# Antibody mutations at the surface of a phage DNA-binding protein

The target was the single-stranded DNA-binding protein of Bacillus phage PZA: MENTNIVKATFDTETLEGQIKIFNAQTGGGQSFKNLPDGTIIEATAIAQYKQVSDTYGDAKEETVTTIFAADGSLYSAISKTVAEAASDLIDLVTRHKLETFKVKVVQGTSSKGNVFFSLQLSL

The starting antibody Fv, numbered sequentially along each chain, was: VH: QVQLQESGAGLVKPSETLSLTCGVAGGSISGYYWSWIRQPPGKGLEWIGEIDQSGSTNYNPSLKSRVTISVDTSKSQFSLKLSSVTAADTAVYYCARKPLNPYKLYAFGYWGQGTLVTVSS VL: DIQMTQSPSILSASVGDRVTITCRASQSIHDDLAWYQQKPGKAPTLVIYDADHLLSGVPSRFSGTESGTEFTLTISSLQPDDFATYYCQQYFSVLPTFGQGTKLEIK

Backbone model:
Amino acid sequence: MENTNIVKATFDTETLEGQIKIFNAQTGGGQSFKNLPDGTIIEATAIAQYKQVSDTYGDAKEETVTTIFAADGSLYSAISKTVAEAASDLIDLVTRHKLETFKVKVVQGTSSKGNVFFSLQLSL
Amino acid sequence: QVQLQESGAGLVKPSETLSLTCGVAGGSISGYYWSWIRQPPGKGLEWIGEIDQSGSTNYNPSLKSRVTISVDTSKSQFSLKLSSVTAADTAVYYCARKPLNPYKLYAFGYWGQGTLVTVSS
Amino acid sequence: DIQMTQSPSILSASVGDRVTITCRASQSIHDDLAWYQQKPGKAPTLVIYDADHLLSGVPSRFSGTESGTEFTLTISSLQPDDFATYYCQQYFSVLPTFGQGTKLEIK
């Protein structure tokens, strides 16, 4: 029995294929997209959000991980609130319109308080 | 609750090798970077390097040619060797822990109490 | 290397004062910044991580903010226990670097 808490995904997480996608993302099969240049385009086939428990400075902390599954087999992940919020909206949009492939743009932005953050956009 | 404790000789002669051990109690070696950080008296902090449970290391480029960090998982210990020391290497030496994660880098949540090492003739 | 520049080097203040310590990064580090408190003869202790998250057990009078590459530590009403040296540290790159420190002294 898996101890994974899947929040959202653009694919059926109850199939073997969906379970394998989540397993590969959780075992460090990818790279952080926070290190990608502003404006980077990822040709994606899926996005998933799942919860992971990590030891954060002596306390167990539940983190939301966002993983983008690229068409070339690459995985890009982040543990970031702004990415998680954007990804939740993107998953809903992709799922509603049944997109099999889509372009995800990595965006570096500035908040209304002047703070630098990363977010995601859908690109056509 | 994890605890870190430095040990080793507090006095080292110039040109010799500084050798310290950090004992780890109350937690797993696996899943973390184990770091050495030093502080010359009255001055700031300098990261020396780190090691994980597999023995993989990262060193400060300014010290890399003189630094060896090793781990003994069976004893829950990791160590520092700094070769060819001079008076500039006189400092309080701390061991510290940060989480190991392929998607994120972390701050140092746990520190040893530190040990002064003096380099003097 | 990412340089971290702290100001001021020394800050004199009284119990009850609001104090602010500043740290500037030489490049964007997003929110990958920590603040440490160090008392004489003791190891540093983590106070704030991810620029503005208080470590569990840290008093709520401590806060952190960021704007671009400038980060601040604020103590809203200084207590006797808060007189210490404070360091910022970036963990955006695999080579962690620290600010040179701010000594907070009783006036």
């Amino acid at each position: 029995m898996e101890n994974t808490n899947i929040v959202k995904a653009t694919f059926d997480t109850e199939t073997l294929e969906g379970q394998i996608k989540i397993f590969n993302a959780q075992t460090g099969g990818g790279q952080s997209f926070k290190n990608l240049p502003d404006g980077t385009i990822i040709e994606a086939t899926a996005i998933a959000q799942y919860k992971q428990v990590s030891d954060t400075y002596g306390d167990a902390k539940e983190e939301t991980v966002t993983t983008i599954f690229a068409a070339d087999g690459s995985l890009y992940s982040a543990i970031s609130k702004t990415v998680a919020e954007a990804a939740s909206d993107l998953i809903d949009l992709v799922t509603r319109h049944k997109l099999e492939t889509f372009k995800v743009k990595v965006v570096q932005g500035t908040s209304s308080k002047g703070n630098v953050f990363f977010s995601l956009q859908l690109s056509l | 609750q994890v605890q870190l404790q430095e040990s080793g000789a507090g006095l080292v002669k110039p040109s010799e090798t500084l050798s310290l051990t950090c004992g780890v109690a109350g937690g797993s070696i696996s899943g973390y970077y184990w770091s050495w950080i030093r502080q010359p008296p009255g001055k700031g902090l300098e990261w020396i390097g780190e090691i994980d449970q597999s023995g993989s290391t990262n060193y400060n480029p300014s010290l890399k040619s003189r630094v060896t960090i090793s781990v003994d998982t069976s004893k829950s210990q990791f160590s520092l060797k700094l070769s060819s020391v001079t008076a500039a290497d006189t400092a309080v030496y701390y061991c510290a822990r940060k989480p190991l994660n392929p998607y994120k880098l972390y701050a140092f949540g746990y520190w040893g109490q530190g040990t002064l090492v003096t380099v003097s003739s | 290397d990412i340089q971290m520049t702290q100001s001021p080097s020394i800050l004199s203040a009284s119990v009850g004062d609001r104090v602010t310590i500043t740290c500037r990064a030489s490049q964007s580090i997003h929110d990958d910044l920590a603040w440490y408190q160090q008392k004489p003869g003791k190891a540093p202790t983590l106070v704030i991580y991810d620029a503005d998250h208080l470590l569990s057990g840290v008093p709520s009078r401590f806060s952190g903010t960021e704007s671009g590459t400038e980060f601040t530590l604020t103590i809203s009403s200084l207590q006797p226990d808060d007189f210490a040296t404070y360091y910022c540290q970036q963990y955006f790159s695999v080579l962690p670097t620290f600010g040179q420190g701010t000594k907070l002294e009783i006036k």

All structures and outcomes here were predicted by a model, and none was tested experimentally.

## Candidate 1

Mutating heavy proline 102 to lysine was predicted to favour interaction with the target. The starting antibody could not be placed reliably, whereas Lys102, in CDR-H3, hydrogen-bonded to the backbone of target Gly28. Either the added donor or release from proline's rigidity may have helped. This became the running best.

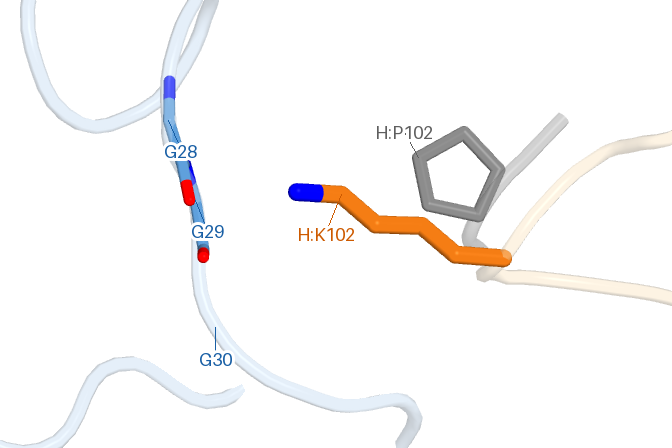
Heavy proline 102 to lysine near target Gly28, Gly29 and Gly30, with the old side chain gray, the new one orange and target residues blue. Throughout, dashed lines are the polar contacts of just the one model drawn; the text goes by what most predictions agree on, which may be fewer bonds.

## Candidate 2

Light histidine 30 to alanine seemed to leave predicted affinity intact. In CDR-L1, histidine had rested against target Val116 and Phe118, while alanine only grazed Val116. Light Asp32 lost its salt bridge to target Lys34, and hydrogen bonds appeared elsewhere. The histidine's packing was apparently dispensable, but the running best stood.

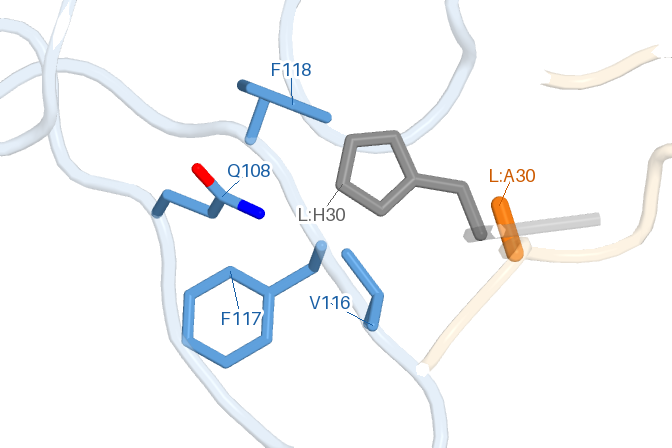
Light histidine 30 to alanine near target Val116, Phe117 and Phe118.

## Candidate 3

Heavy lysine 104 to threonine, tyrosine 106 to threonine and alanine 107 to isoleucine together made a worse predicted binder. Lys104 had formed a salt bridge with target Glu63, while Tyr106 and Ala107 lay against target Tyr57. Afterwards, no reliable binding mode emerged. Lost charge, lost aromatic surface or crowding could each have been responsible, and all were discarded.

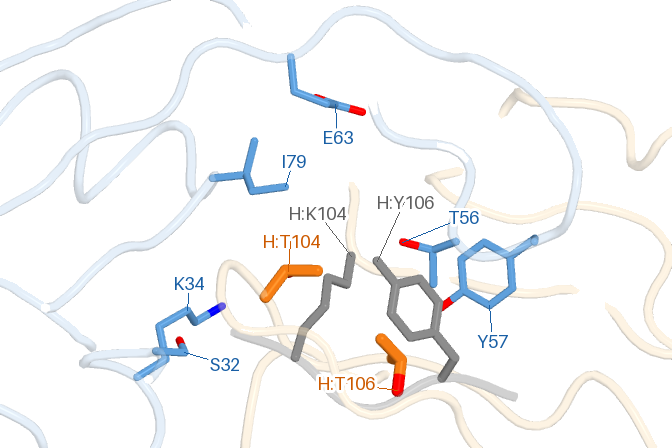
Heavy lysine 104 to threonine and tyrosine 106 to threonine near target Thr56, Tyr57, Glu63 and Ile79.

## Candidate 4

For modelled binding, heavy aspartate 52 to glycine was neutral. This CDR-H2 position made no lasting target contact with either residue, which probably explained the indifference. New polar contacts elsewhere brought no clear advantage, and the mutation was not kept.

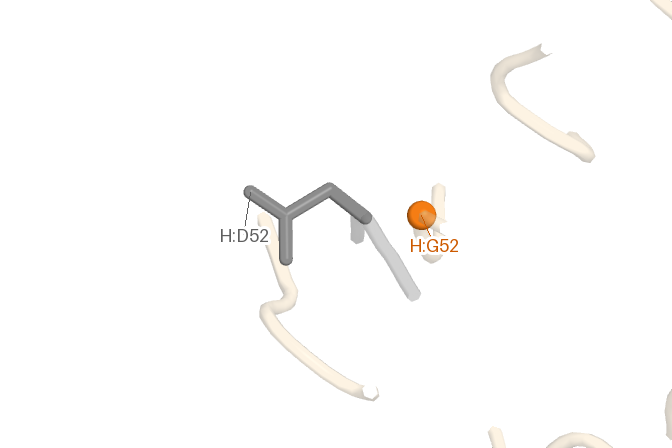
Heavy aspartate 52 to glycine, with no target residue near enough to draw.

## Candidate 5

With light histidine 53 to tyrosine, the computed interaction was favoured. In CDR-L2, a hydrogen bond to target Lys61 gave way to a glancing contact, which did not explain the gain. Any benefit may have been indirect: heavy Lys102 gained a hydrogen bond to the backbone of target Gly30, and heavy Tyr110 met target Tyr57. Light Tyr53 joined the running best.

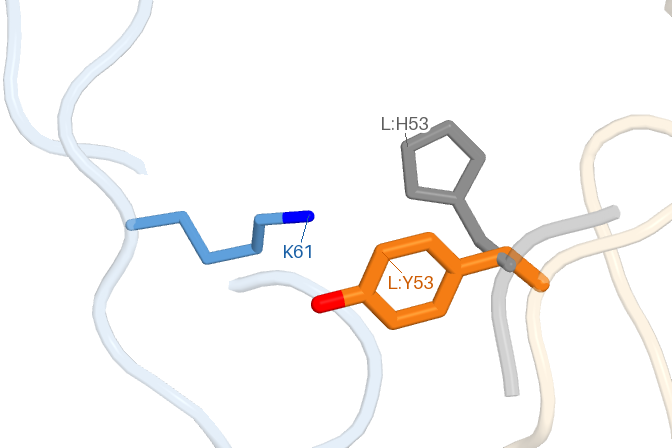
Light histidine 53 to tyrosine beside target Lys61.

## Candidate 6

Heavy tyrosine 103 to aspartate probably diminished predicted affinity. The ring had covered target Gln31, Ser32 and Ser77. Aspartate hydrogen-bonded to Ser77 and touched Ala78 and Ile79, but neighbouring heavy Lys102 lost its bonds to the target backbone. An aromatic ring may have seated the loop better, and tyrosine stayed.

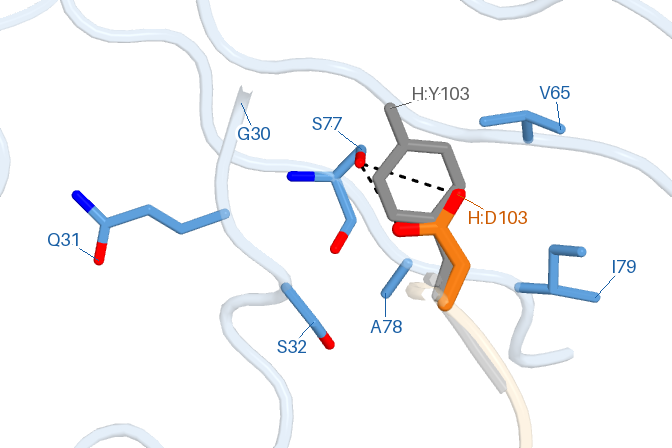
Heavy tyrosine 103 to aspartate near target Gln31, Ser32, Ser77, Ala78 and Ile79.

## Candidate 7

Heavy proline 99 to glutamate, lysine 104 to arginine and alanine 107 to glycine gave a worse predicted binder. Pro99 and Ala107 had contacted target Tyr57, and Lys104 had lain along target Ile79. The mutant had no dependable placement and was dropped. Removing proline while adding glycine might have loosened CDR-H3, though no mutation was tested alone.

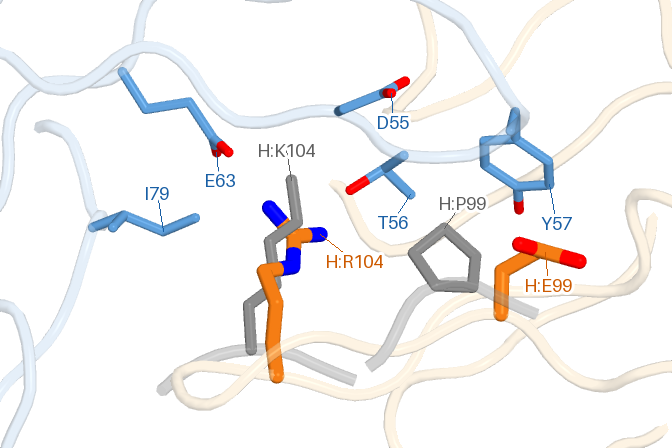
Heavy lysine 104 to arginine and proline 99 to glutamate near target Thr56, Tyr57, Glu63 and Ile79.

## Candidate 8

As far as predicted binding went, light histidine 30 to aspartate was beneficial. The position traded packing against target Val116 and Phe118 for hydrogen bonds with Ser80 and Thr82, whose hydroxyls plausibly suited a small carboxylate. Heavy Tyr103 also gained a main-chain hydrogen bond with target Ile79. Light Asp30 was carried forward.

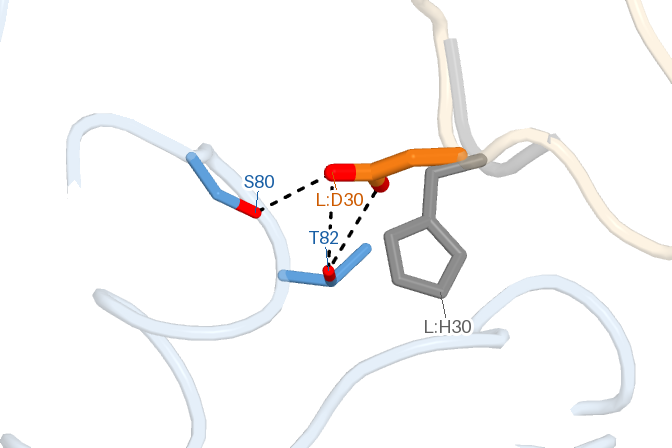
Light histidine 30 to aspartate near target Ser80 and Thr82, with the old binder overlaid on the new pose.

## Candidate 9

Reverting light tyrosine 53 to histidine left the modelled interaction essentially unaffected. Tyrosine had by now settled against target Lys61, which histidine only brushed. Meanwhile, heavy Tyr32 and Arg97 gained polar contacts with target Asp55. Tyrosine's earlier advantage thus seemed to depend on its surroundings, though it remained in the running best.

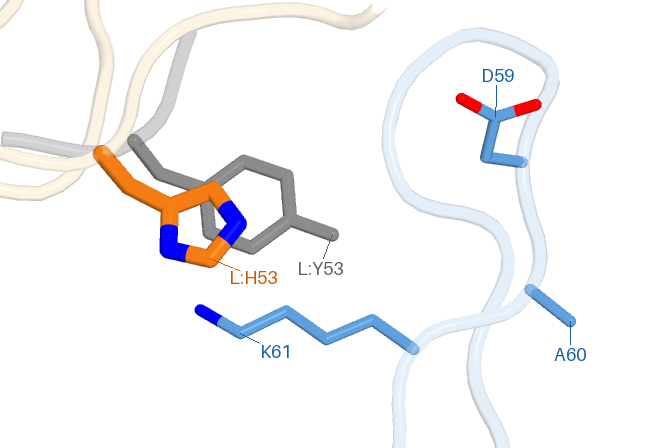
Light tyrosine 53 to histidine near target Asp59, Ala60 and Lys61.

## Candidate 10

Heavy lysine 104 to valine with light leucine 55 to isoleucine appeared to diminish predicted affinity greatly. Lys104 had paired with target Glu63 and touched Ile79, and light Leu55 had leaned on target Tyr57. The model could no longer settle on a complex. Valine could not have kept the salt bridge, but isoleucine's different branching might also have hurt. Neither was kept.

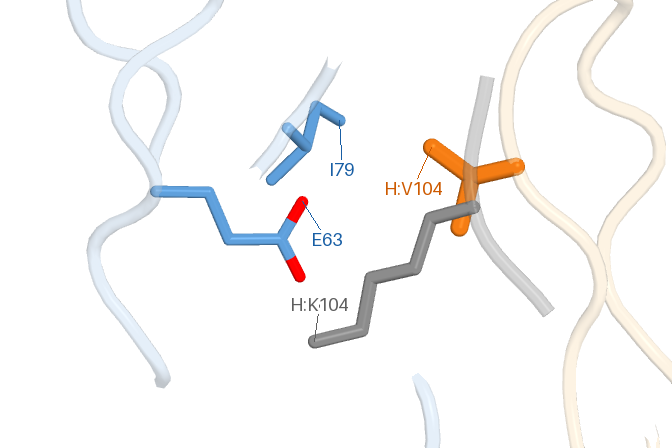
Heavy lysine 104 to valine near target Glu63 and Ile79.

## Candidate 11

Heavy tyrosine 106 to phenylalanine, heavy alanine 107 to glycine and light serine 28 to tyrosine brought no real change in predicted binding. Phe106 still contacted target Thr56 and Tyr57, and Gly107 kept the backbone hydrogen bond to Tyr57. Where light Ser28 had skimmed target Phe117, tyrosine covered Val116 through Phe118 and hydrogen-bonded to Thr82 and the Phe118 backbone. However, the antibody shifted and heavy Tyr103 lost its main-chain bond with target Ile79, perhaps cancelling the gains. The running best stood.

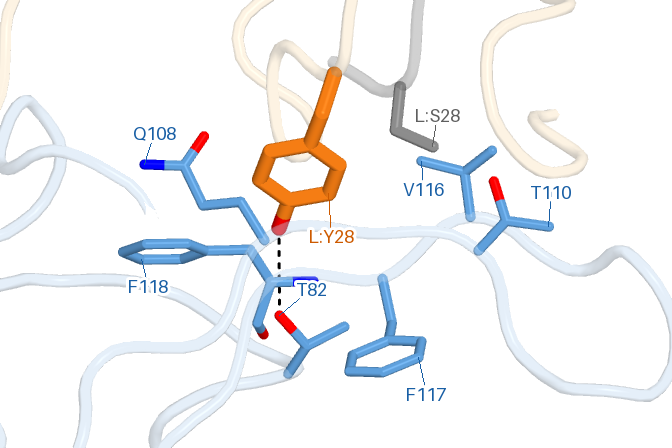
Light serine 28 to tyrosine near target Thr82, Val116, Phe117 and Phe118.

## Candidate 12

For computed binding, heavy glycine 109 to leucine with light aspartate 32 to tyrosine was detrimental. Leucine reached target Tyr57 more fully than glycine had, while light Tyr32 replaced a salt bridge to target Lys34 with a hydrogen bond to the Ile79 backbone. The antibody moved, possibly to accommodate the added bulk, and the pair was rejected.

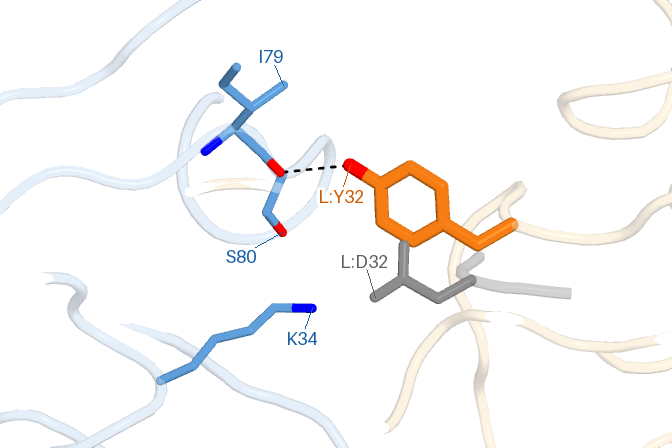
Light aspartate 32 to tyrosine near target Lys34, Ile79 and Ser80.

## Candidate 13

With heavy lysine 104 to arginine and alanine 107 to proline, the predicted interaction was favoured. Arginine preserved the salt bridge to target Glu63 and the contact with Ile79, still close to the like charge of Lys61. Proline kept the backbone hydrogen bond to target Tyr57 and added packing against it. A stiffer loop or arginine's broader charged group could have helped. Both entered the running best.

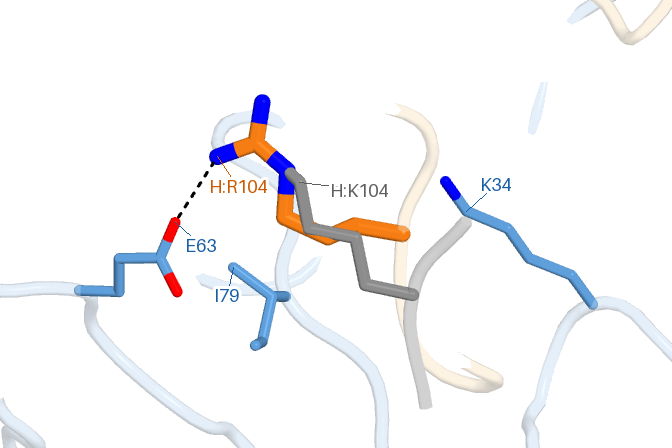
Heavy lysine 104 to arginine near target Lys34, Glu63 and Ile79.

## Candidate 14

Light aspartate 30 to alanine seemed to lower modelled affinity. The hydrogen bonds to target Ser80 and Thr82 vanished, leaving only faint contact with Lys81 and Thr82. Since alanine had earlier matched histidine, aspartate's advantage probably came from its polar contacts rather than its smaller size. It was retained.

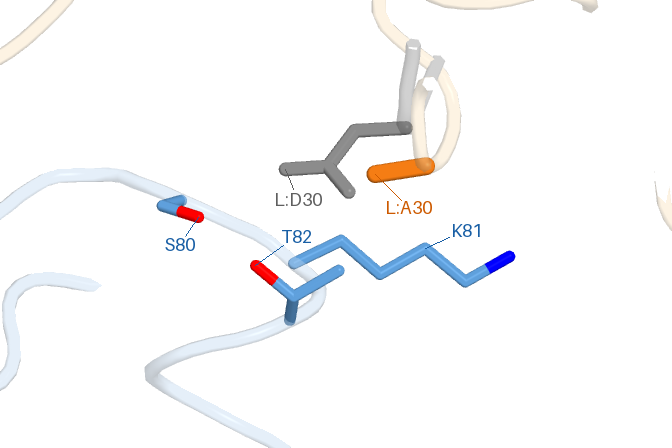
Light aspartate 30 to alanine near target Ser80, Lys81 and Thr82.

## Candidate 15

Reverting heavy lysine 102 to proline and light aspartate 30 to histidine made a worse predicted binder. Proline lost the hydrogen bonds to target Gly30 and Ser32. Histidine rested against target Lys34, Thr82 and Phe118 without reproducing aspartate's hydrogen bonds. This agreed with the earlier single mutations, and the running best was unchanged.

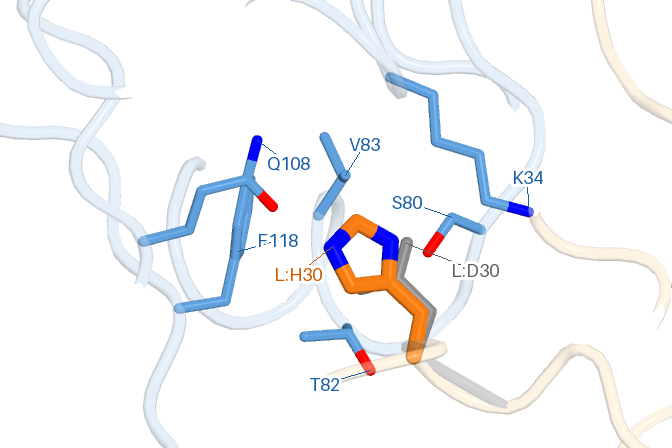
Light aspartate 30 to histidine near target Lys34, Ser80, Thr82 and Phe118, with the old binder overlaid on the new pose.

## Candidate 16

For predicted binding, heavy leucine 100 to lysine, heavy tyrosine 103 to phenylalanine and light aspartate 32 to glutamate were together slightly beneficial. Heavy position 100 had no persistent target contact before or after. Phe103 lost a hydrogen bond to target Gly30 but kept most of the ring's packing and the main-chain bond with Ile79. Light Glu32 restored the salt bridge to target Lys34 that aspartate had by then lost, perhaps through its longer reach. All were carried forward, with their separate effects unresolved.

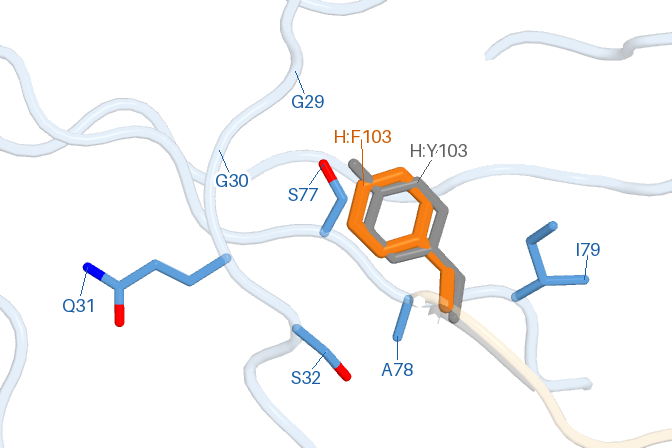
Heavy tyrosine 103 to phenylalanine near target Gly30, Gln31, Ser32, Ser77 and Ile79.

## Candidate 17

With light tyrosine 49 to valine, the computed interaction was disfavoured. This framework tyrosine had spanned target Tyr57 and Lys61, whereas valine reached only Tyr57. Heavy Pro99 and Tyr106 also lost packing on the target's Thr56–Tyr57 loop, suggesting that the large ring supported contacts across both chains. Tyrosine stayed.

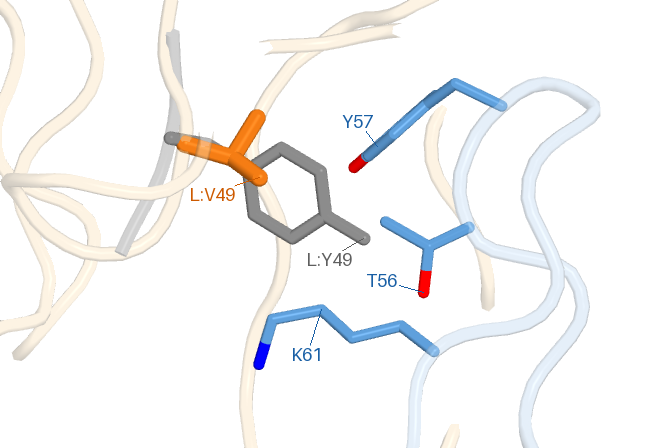
Light tyrosine 49 to valine near target Thr56, Tyr57 and Lys61.

## Candidate 18

Heavy phenylalanine 103 to tyrosine appeared to leave predicted affinity intact. Both residues lay against target Ser32 and Ser77 through Ile79 and made the same main-chain bond, so the hydroxyl seemed unimportant. Light Glu32 lost its salt bridge to target Lys34 without evident cost. The running best kept phenylalanine.

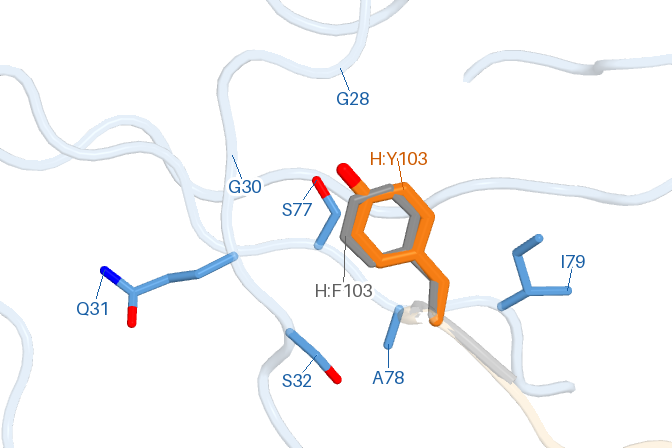
Heavy phenylalanine 103 to tyrosine near target Gln31, Ser32, Ser77, Ala78 and Ile79.

## What the predictions favoured

Candidate 16 was the best overall, with a confidently modelled interface and far better predicted binding than the start. It carried heavy Lys100, Lys102, Phe103, Arg104 and Pro107, and light Asp30, Glu32 and Tyr53.

Its sequence was: VH: QVQLQESGAGLVKPSETLSLTCGVAGGSISGYYWSWIRQPPGKGLEWIGEIDQSGSTNYNPSLKSRVTISVDTSKSQFSLKLSSVTAADTAVYYCARKPKNKFRLYPFGYWGQGTLVTVSS VL: DIQMTQSPSILSASVGDRVTITCRASQSIDDELAWYQQKPGKAPTLVIYDADYLLSGVPSRFSGTESGTEFTLTISSLQPDDFATYYCQQYFSVLPTFGQGTKLEIK

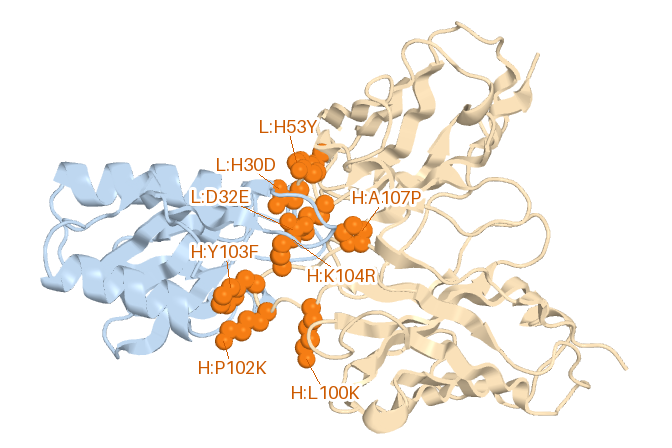
The final complex, with the target pale blue, the antibody pale orange and the mutated side chains as orange spheres.

In CDR-H3, the predictions favoured lysine over proline at heavy 102, facing the target's glycine-rich backbone, and probably an aromatic ring at 103, against target Ser32 and Ser77 through Ile79. A long, positive side chain at heavy 104 appeared to suit target Glu63, although it was only varied alongside other mutations. Heavy Pro99, Tyr106 and Pro107 gathered around target Tyr57 with light Leu46 and Tyr49.

On the light chain, the clearest preferences were aspartate at 30, for target Ser80 and Thr82, and tyrosine over valine at 49. Acidic light residues 32, 50 and 66 paired with target Lys34, Lys61 and Lys81 respectively, though the Lys34 bridge seemed dispensable. Light Tyr53 helped in one setting only.

The predictions argued against losing light Asp30's hydrogen bonds or shrinking light Tyr49. More tentatively, since these mutations came in groups, they argued against removing the charge at heavy 104, replacing heavy Pro99 with an acid, or enlarging heavy 109 and light 32 together.